Student: The target is a HEPN domain-containing protein from an unclassified Roseateles, possibly just one domain of it: MSVSSRNLFTLARSLSTSTDEATLRAAISRAYYAAYHRCLDWERQLPRRGSDTGVHGVHACLISRLESPHRHCSPLQAQRSKAIGKQLREQRDRRTFADYSIHGHLPRQFVSAQLTSTADLLKQCDQSNGSPRSGKRRTR

The starting binder is an antibody Fv: VH: QVKLQQSGAEFVKAGASVKLSCKTSGYTFTELNIHWVKQSPGQGLEWIGEIYAGKGKTNYNQKFKGKATLTVDKSSSTAYMHLNSLTSEDSAVYYCTSMLSLPVSWGQGTTVTVSS VL: DIELTQSPLSLPVSLGDQASISCTSSQSLQLSDDLALLHWYLQKPGQSPKLLIYTASRRASGVPDRFSGSGSGTDFTLKISRVEAADLGIYFCSQIHQLPWTFGGGTKLEIK

A model of the two together, with the target as the first chain:
């Protein structure tokens, strides 16, 4: 059995009840990873990938592509892509702080802000990939 | 976005104490760390300390230990900074700040003027 | 504590000029390949600091694209491509890499 983005998010929520900072940092990381993989799946449903020209690293490339949607995307697809990309960038910033700021102190609000943001992003991705498809694609 | 609203200007005599307030809205108060920053004329900006509003845990810049005391009131979503034994060197603008990601949100500042 | 040194301390300009302000840190502010914990602020008289650039290069919401930040590690630059009257004031760099947060001494952008 593989692991879904929802399984990763469920783990993040479970870890977030800890009082241990290392565990809370792991919660932020697992929540971000859930969002990252869900965004990869959401992106694949677009007509074309956006631009990651001059960008390095798989996380930065995905964020760049989402923030720079291809001209073949509908106006709705492009608007949603940019919004998702902006949200993913903010979530990645918290994850980078949590993973790399070993000697720093984790702001407590980063945990709750990350979990809320990941839940919202997963919900947005589940509604559609930028088209009115959820069972009634223009069928009116 | 966290919004931070600070109390009004304070005019106090040397040797007295003052308690500055910072009321937050737009996020759950008990989940915030609130930071305080001093801006002196000609001396720039200095970090004073922080308080976790949920449990009242504090962390102070060593320079301000004994001068500043940070507290919170959860029922009013308000953070406080108490400054004791005021001198002319404490005349400054004091800011409260907070952050939900890497950008920092600032209150409007409270001016404290200490007279001899 | 991490020390931040700004240069120049005063920067006289004519409106429409390009301006460049430097901030140097005593320690690396780099957290990852593309994330440094260095912010830039503009403060006008009687106002709180206004965030312009966060994490070295990202413009805060509502900040015009004539403001740009660059640099990594210990050396950072803020540029203003065409100075407007609204841009005059004191610019500070700040680090949130570790506590205590520290701030540069400021650069006053003023009319020649």
């Amino acid at each position: 059995m593989s692991v879904s983005s929802r399984n990763l998010f469920t783990l993040a929520r479970s870890l977030s009840t800890s009082t241990d900072e290392a565990t809370l940092r792991a919660a932020i990381s697992r929540a971000y990873y859930a969002a990252y993989h869900r965004c990869l799946d959401w992106e694949r449903q677009l007509p074309r990938r956006g631009s990651d020209t001059g960008v390095h690293g798989v996380h930065a490339c995905l964020i760049s592509r989402l923030e720079s949607p291809h001209r073949h995307c509908s106006p709705l697809q492009a608007q949603r892509s940019k919004a998702i990309g902006k949200q993913l960038r903010e979530q990645r910033d918290r994850r980078t702080f949590a993973d790399y700021s070993i000697h720093g102190h984790l702001p407590r609000q980063f945990v709750s802000a990350q979990l809320t943001s990941t839940a919202d992003l997963l919900k947005q991705c589940d509604q559609s990939n930028g088209s009115p498809r959820s069972g009634k694609r223009r069928t009116r | 976005q966290v919004k931070l609203q600070q109390s009004g200007a304070e005019f106090v005599k040397a040797g007295a104490s003052v308690k500055l307030s910072c009321k937050t809205s737009g996020y759950t108060f008990t989940e915030l760390n609130i930071h305080w920053v001093k801006q002196s004329p000609g001396q720039g900006l200095e970090w004073i300390g922080e308080i976790y509003a949920g449990k009242g845990k504090t962390n102070y810049n060593q320079k301000f230990k004994g001068k500043a005391t940070l507290t919170v009131d959860k029922s009013s979503s308000t953070a406080y900074m108490h400054l004791n034994s005021l001198t002319s060197e404490d005349s400054a603008v004091y800011y409260c700040t907070s952050m939900l990601s890497l950008p920092v949100s600032w209150g409007q500042g409270t001016t404290v003027t200490v007279s001899s | 504590d991490i020390e931040l040194t700004q240069s120049p301390l005063s920067l006289p300009v004519s409106l429409g000029d390009q301006a460049s302000i430097s901030c140097t840190s005593s320690q690396s502010l780099q957290l990852s390949d593309d994330l440094a914990l260095l912010h830039w602020y503009l403060q006008k008289p009687g106002q709180s600091p206004k965030l312009l650039i966060y994490t070295a290069s990202r413009r805060a919401s509502g900040v015009p694209d004539r403001f740009s930040g660059s640099g990594s590690g210990t050396d950072f630059t803020l540029k203003i491509s065409r100075v407007e009257a609204a841009d005059l004031g004191i610019y500070f760099c700040s680090q949130i890499h570790q506590l205590p947060w520290t701030f540069g001494g400021g650069t006053k952008l003023e009319i020649k």

How does it sit?

Tutor: All structures and binding effects here are computed, not measured. Numbering is sequential along each chain; binder residues carry VH or VL, and the rest are the target's.

The VH loops meet the helical stretch from Arg108 to Ala113, with CDR-H3 also reaching Asp93 and Arg94. VL CDR-L1 lies against Thr96 and Phe97, while VL Asp34 and VL Arg58 form salt bridges with Arg92 and Asp93, respectively.

Student: What does VH L100I + VL L31K + VL L35N do? VH Leu100 touches Gln109 and bonds to Arg94 through its backbone. VL Leu31 covers Thr96, Phe97, Tyr100 and Ser101, and VL Leu35 meets Thr96.

Tutor: The mutant ranks far lower, with no reliable placement. Putting polar groups against a largely nonpolar patch may be costly, but the changes aren't separated.

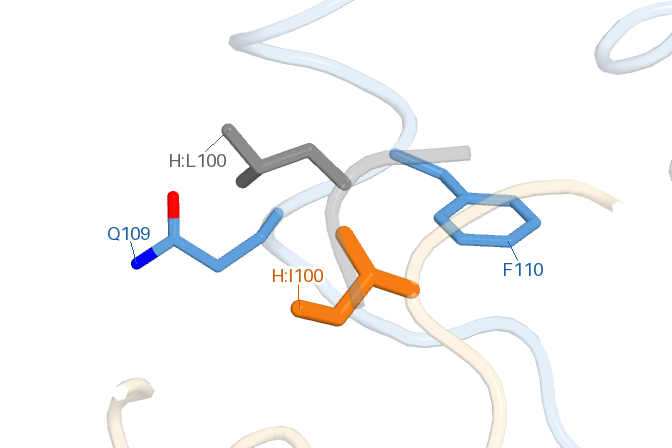
VH L100I near Gln109 and Phe110, with the old side chain gray, the new one orange and target residues blue. In every panel, a dashed line is a polar contact in that particular model; the discussion ignores those that don't recur across predictions.

Student: And VH Y52E + VH L100F? VH Tyr52 rests against Arg108, and VH Leu100 against Gln109.

Tutor: Predicted binding is greatly reduced, and the pose is uncertain. Glutamate might pair with arginine, but it gives up the ring's flat surface; phenylalanine could also crowd Gln109.

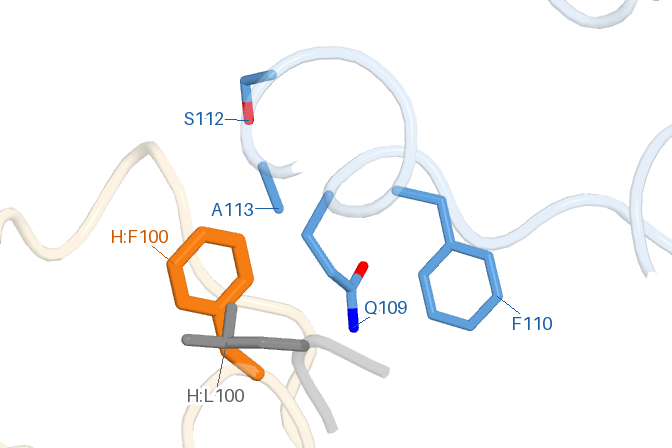
VH L100F overlaid on the earlier pose, near Gln109 and Phe110.

Student: VL Leu99 has no steady target contact. What about VL L99W?

Tutor: It ranks far lower, with no dependable pose. The contacts don't explain why, though the bulky ring may fit poorly in this setting.

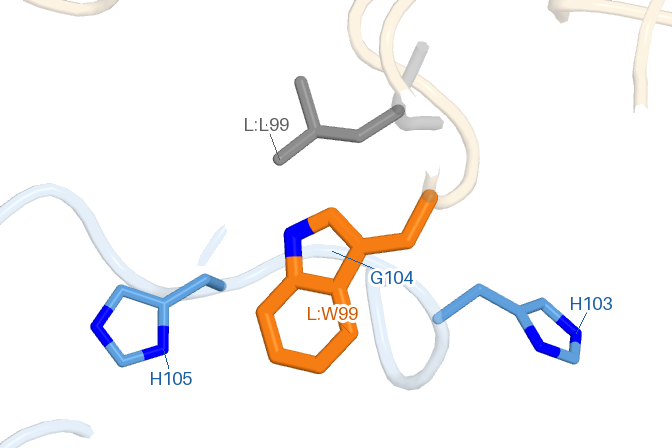
VL L99W beside His103, Gly104 and His105.

Student: Take VH N33L + VH S98R + VL D34I. VH Asn33 hydrogen-bonds to Gln109 and the Arg108 backbone, VH Ser98 grazes Gln109, and VL Asp34 pairs with Arg92.

Tutor: Predicted binding is sharply reduced, leaving no clear pose. The aliphatic replacements cannot make side-chain hydrogen bonds or salt bridges, and the new arginine may repel Arg108.

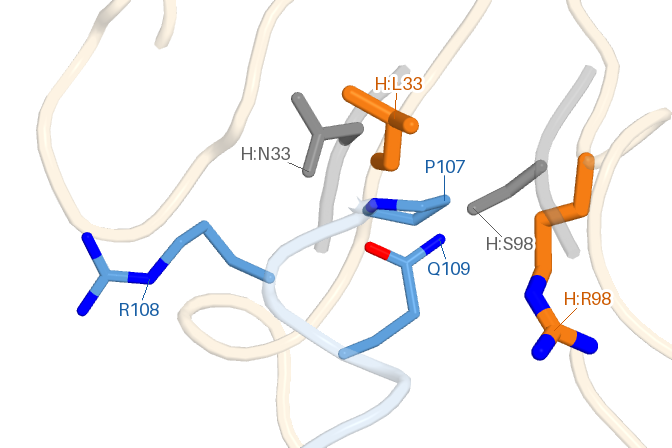
VH N33L + VH S98R overlaid on the earlier pose, near Pro107, Arg108 and Gln109.

Student: How about VH M99T + VL R58Y? VH Met99 touches Phe110 and bonds to Gln109 through its backbone; VL Arg58 pairs with Asp93 but lies against the like-charged Arg89.

Tutor: This ranks far lower and finds no settled position. Losing the salt bridge may outweigh any relief from repulsion, or threonine may be too short.

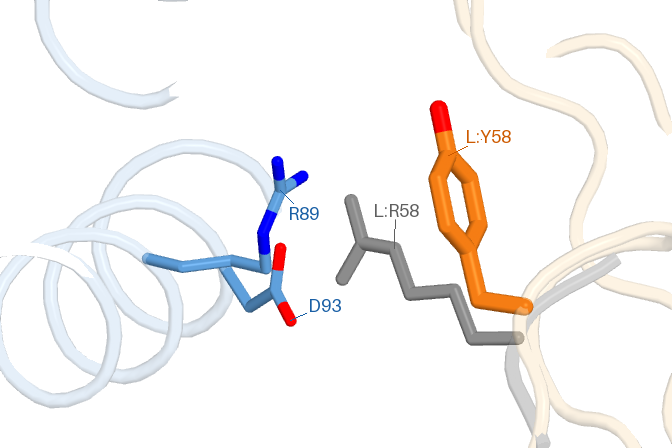
VL R58Y overlaid on the earlier pose, near Arg89 and Asp93.

Student: And VH Y52E + VH L102V + VL I96F? VH Tyr52 meets Arg108, VH Leu102 touches Asp93 and Phe110, and VL Ile96 has no steady contact.

Tutor: It ranks far lower, without a trustworthy pose. Valine may fall short of Phe110, though the loss of VH Tyr52 is again a suspect.

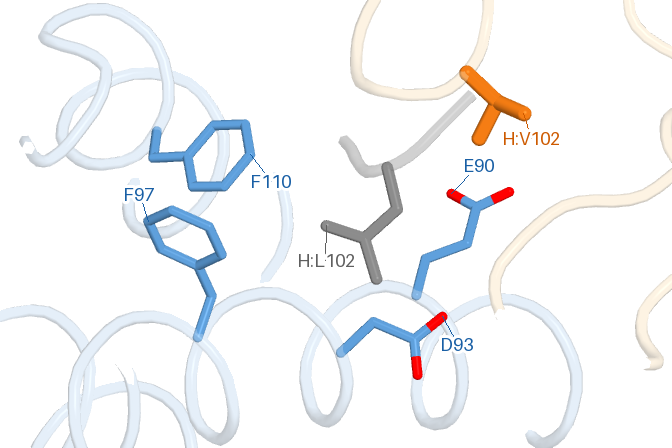
VH L102V overlaid on the earlier pose, near Asp93, Phe97 and Phe110.

Student: What about VH S98T + VH M99L + VH L100Q? The original residues all meet Gln109, with VH Met99 also reaching Phe110 and VH Leu100 reaching Arg94.

Tutor: Predicted binding is reduced, and the pose shifts. VH Gln100 bonds to the His105 backbone and touches Pro107, but VH Thr98 and VH Leu99 make no steady contact. The new interactions apparently don't repay those lost.

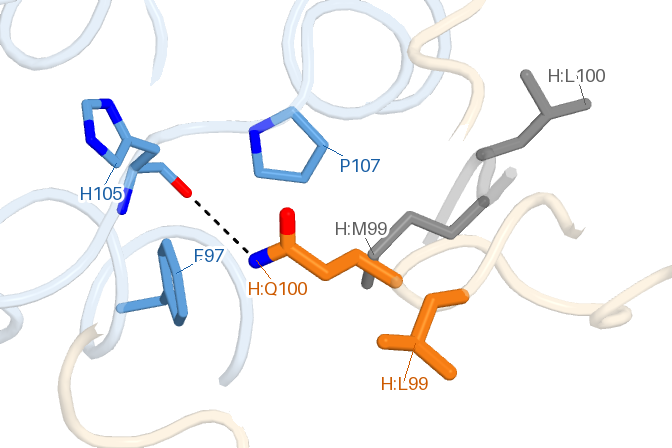
VH L100Q + VH M99L near Phe97, His105 and Pro107, with the old binder overlaid on the new pose.

Student: Consider VH E31D + VH S101Q + VL L31Y. VH Glu31 hydrogen-bonds to Gln109 and Ser112, VH Ser101 touches Arg94, and VL Leu31 covers the Phe97 patch.

Tutor: The mutant ranks far lower, its placement unresolved. Aspartate may not reach Ser112, or the larger replacements may crowd the interface.

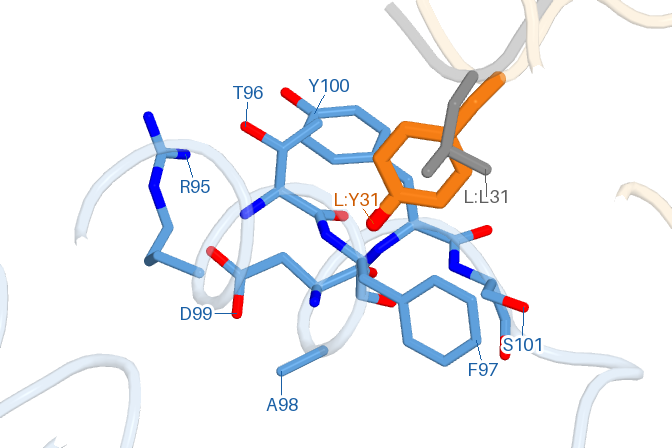
VL L31Y overlaid on the earlier pose, beside Arg95 through Ser101.

Student: And VH S101N alone, replacing that serine against Arg94?

Tutor: Predicted binding is improved, making this the running best. VH Asn101 lies against Glu90 and hydrogen-bonds to its backbone, probably thanks to the amide's extra reach. Elsewhere, VH Glu50 and VL Leu99 now engage His105.

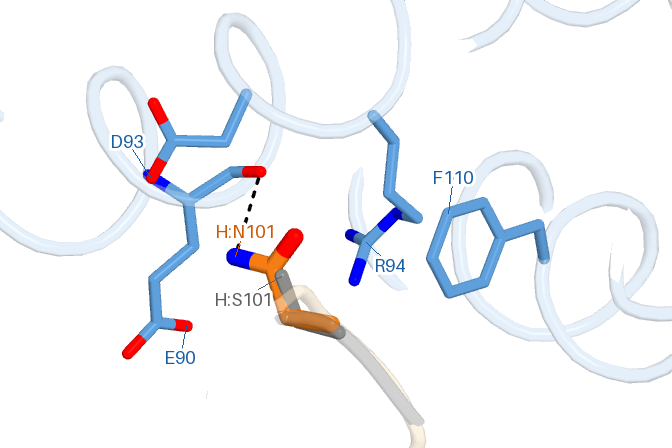
VH S101N among Glu90, Asp93, Arg94 and Phe110.

Student: What if that asparagine on Glu90 changes again, with VH N101Y?

Tutor: That ranks far below the running best. Tyrosine leans on Arg94, but the Glu90 bond goes, as does the VH Leu100 backbone bond to Arg94. The position seems to suit a compact polar group.

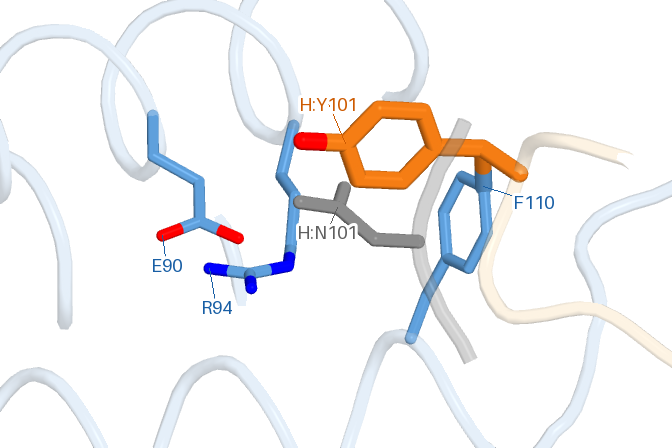
VH N101Y near Glu90, Arg94 and Phe110, with the old binder overlaid on the new pose.

Student: How does VH E50Q + VL R58W fare? VH Glu50 hydrogen-bonds to His105, and VL Arg58 pairs with Asp93.

Tutor: Predicted binding is greatly reduced, with no convincing pose. Glutamine can still hydrogen-bond, so the lost salt bridge is a plausible, unproven cause.

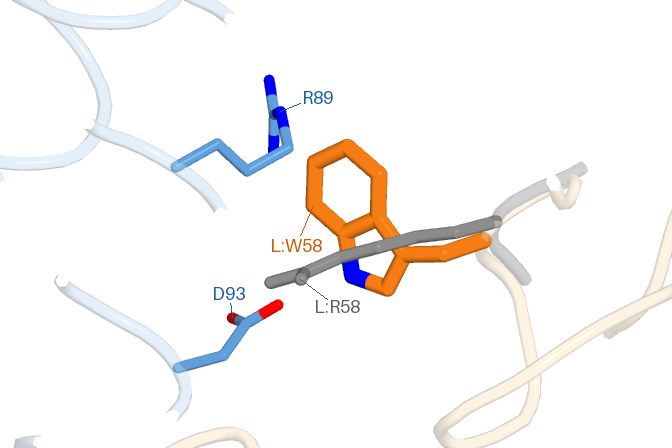
VL R58W overlaid on the earlier pose, near Arg89 and Asp93.

Student: And VH L102F + VL L99W? VH Leu102 touches Asp93 and Phe110, and VL Leu99 touches His105.

Tutor: It ranks higher and becomes the running best, keeping VH Asn101. VH Phe102 adds Arg94 and Phe97 to its neighbours, plausibly filling an aromatic nook. VL Trp99 lies against His105, although the VH Glu50 bond there goes. That tryptophan ranked far lower in the starting design, so context seems to matter; neither change earns sole credit.

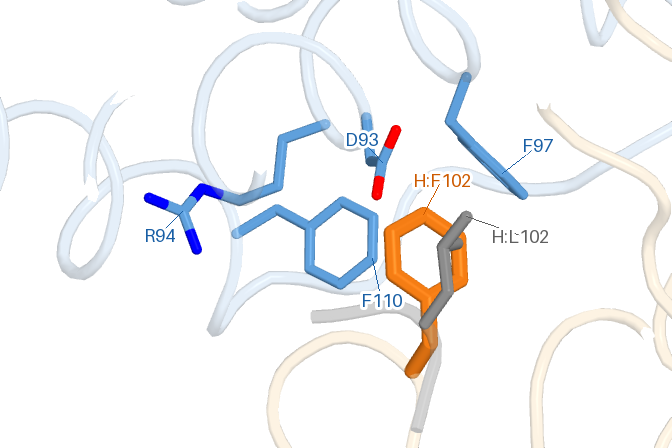
VH L102F among Asp93, Arg94, Phe97 and Phe110.

Student: What about VH E31V + VL L35Y? VH Glu31 bonds to Gln109 and Ser112, while VL Leu35 rests on Asp93 and Thr96.

Tutor: This ranks far lower, and the pose is unreliable. Valine has no polar side chain to offer Ser112, and tyrosine may be too large against the helix.

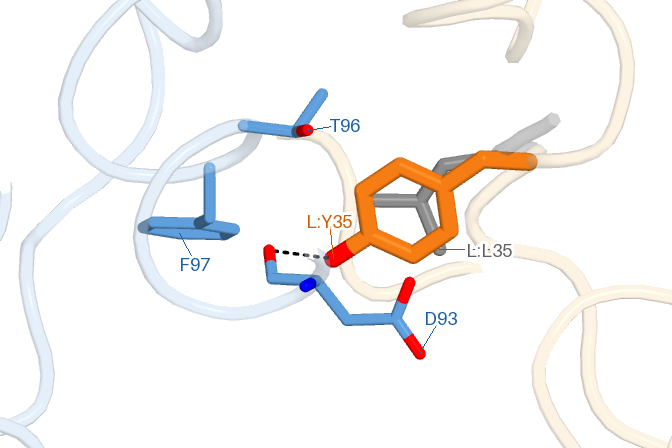
VL L35Y near Asp93, Thr96 and Phe97.

Student: Take VH Y52D + VH F102L, replacing the rings against Arg108 and between Phe97 and Phe110.

Tutor: Predicted binding is much reduced, with no clear placement. Leucine served at VH 102 earlier, albeit without VL Trp99, so suspicion falls again on an acid at VH 52.

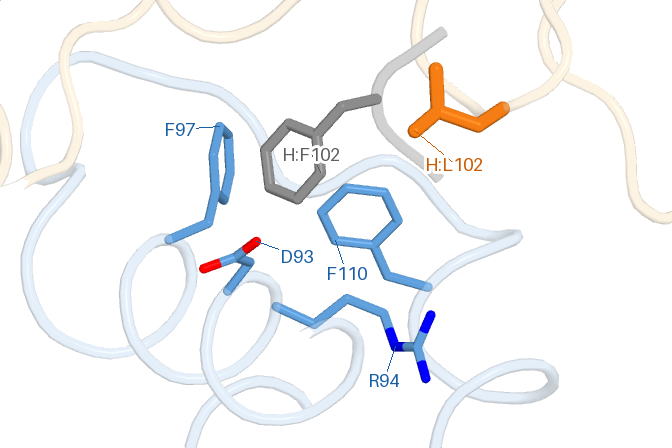
VH F102L overlaid on the earlier pose, among Asp93, Arg94, Phe97 and Phe110.

Student: And VH F102D + VL L37V? Both original residues touch Phe97.

Tutor: The mutant ranks far lower and has no settled pose. Both changes probably withdraw cover from Phe97, and aspartate would put a like charge beside Asp93.

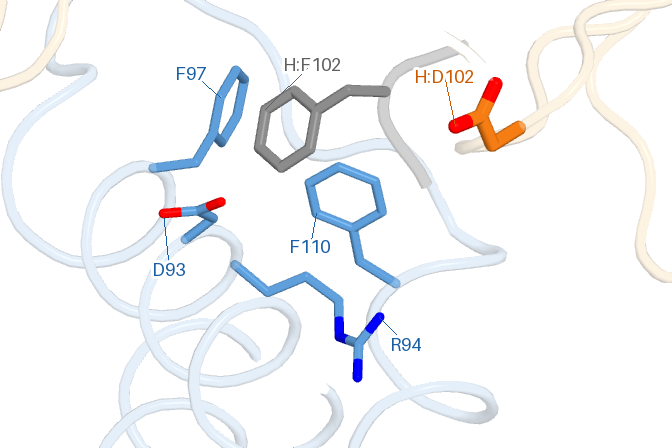
VH F102D overlaid on the earlier pose, among Asp93, Arg94, Phe97 and Phe110.

Student: How about VH N33L + VH L100I + VL S32A? VH Asn33 bonds to the Arg108 backbone, VH Leu100 meets Gln109, and VL Ser32 brushes Thr96.

Tutor: It ranks far lower. VH Ile100 and VL Ala32 keep similar contacts, while VH Leu33 trades its hydrogen bond for contact with His105 and Pro107. VH Tyr27 and VH Asn101 also lose bonds to Gln109, suggesting a disturbed polar network.

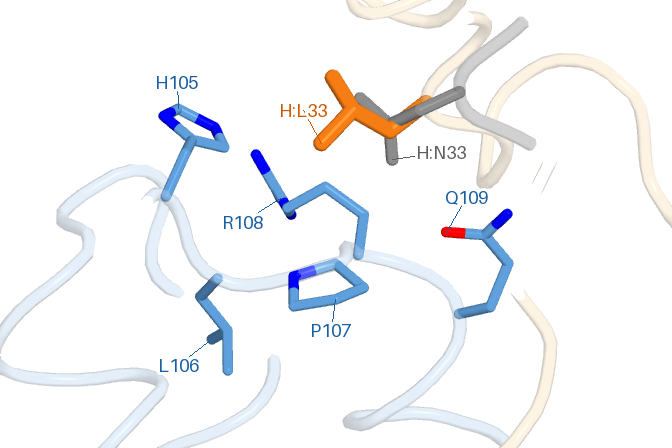
VH N33L beside His105 through Gln109.

Student: And VH I34M + VH L100I + VH P103R? Of the original residues, only VH Leu100 steadily touches the target, at Gln109.

Tutor: Predicted binding is improved, giving a new running best. VH Arg103 forms a salt bridge with Glu90, VH Ile100 stays on Gln109, and VH Met34 makes no steady contact. The charge pair is the likeliest reason, though it isn't isolated. Isoleucine is tolerated here, which points to its companion changes in the earlier mutants.

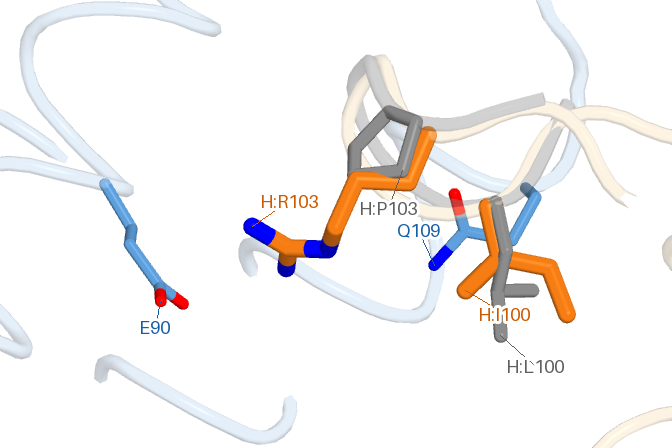
VH L100I + VH P103R near Glu90 and Gln109.

Student: Which design is best overall?

Tutor: That one, ranking far higher than the start, with a confidently predicted interface. It carries VH I34M + VH L100I + VH S101N + VH L102F + VH P103R + VL L99W: VH: QVKLQQSGAEFVKAGASVKLSCKTSGYTFTELNMHWVKQSPGQGLEWIGEIYAGKGKTNYNQKFKGKATLTVDKSSSTAYMHLNSLTSEDSAVYYCTSMINFRVSWGQGTTVTVSS VL: DIELTQSPLSLPVSLGDQASISCTSSQSLQLSDDLALLHWYLQKPGQSPKLLIYTASRRASGVPDRFSGSGSGTDFTLKISRVEAADLGIYFCSQIHQWPWTFGGGTKLEIK

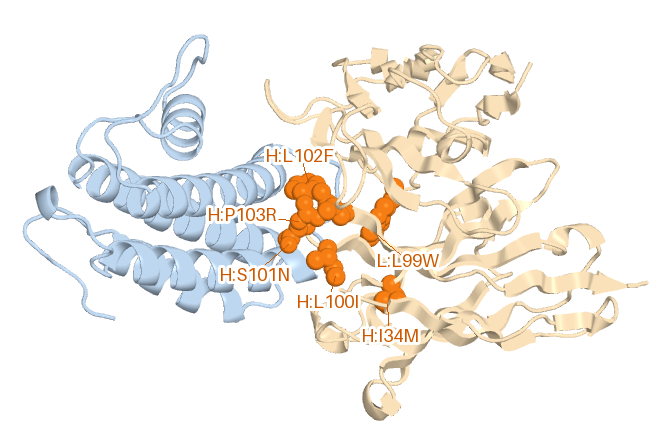
The final complex, with the target pale blue, the binder pale orange and side chains differing from the start as orange spheres.

Student: So what does this target want?

Tutor: The predictions favor a CDR-H3 with an aliphatic side chain at VH 100 against Gln109, a compact amide at VH 101 bonding to Arg94 and Gln109, an aromatic ring at VH 102 between Phe97 and Phe110, and a positive charge at VH 103 for Glu90.

Around that, they favor keeping VH Glu31 and VH Asn33 for hydrogen bonds along Arg108 to Ser112, VH Tyr52 against Arg108, the CDR-L1 leucines over Thr96 and Phe97, and the salt bridges from VL Asp34 to Arg92 and VL Arg58 to Asp93.

They disfavor tyrosine at VH 101, and VL Trp99 without the accompanying CDR-H3 changes. Acids at VH 52 or VH 102, leucine at VH 33 and aromatics at VL 58 also look worth avoiding, though that evidence comes only from combined changes.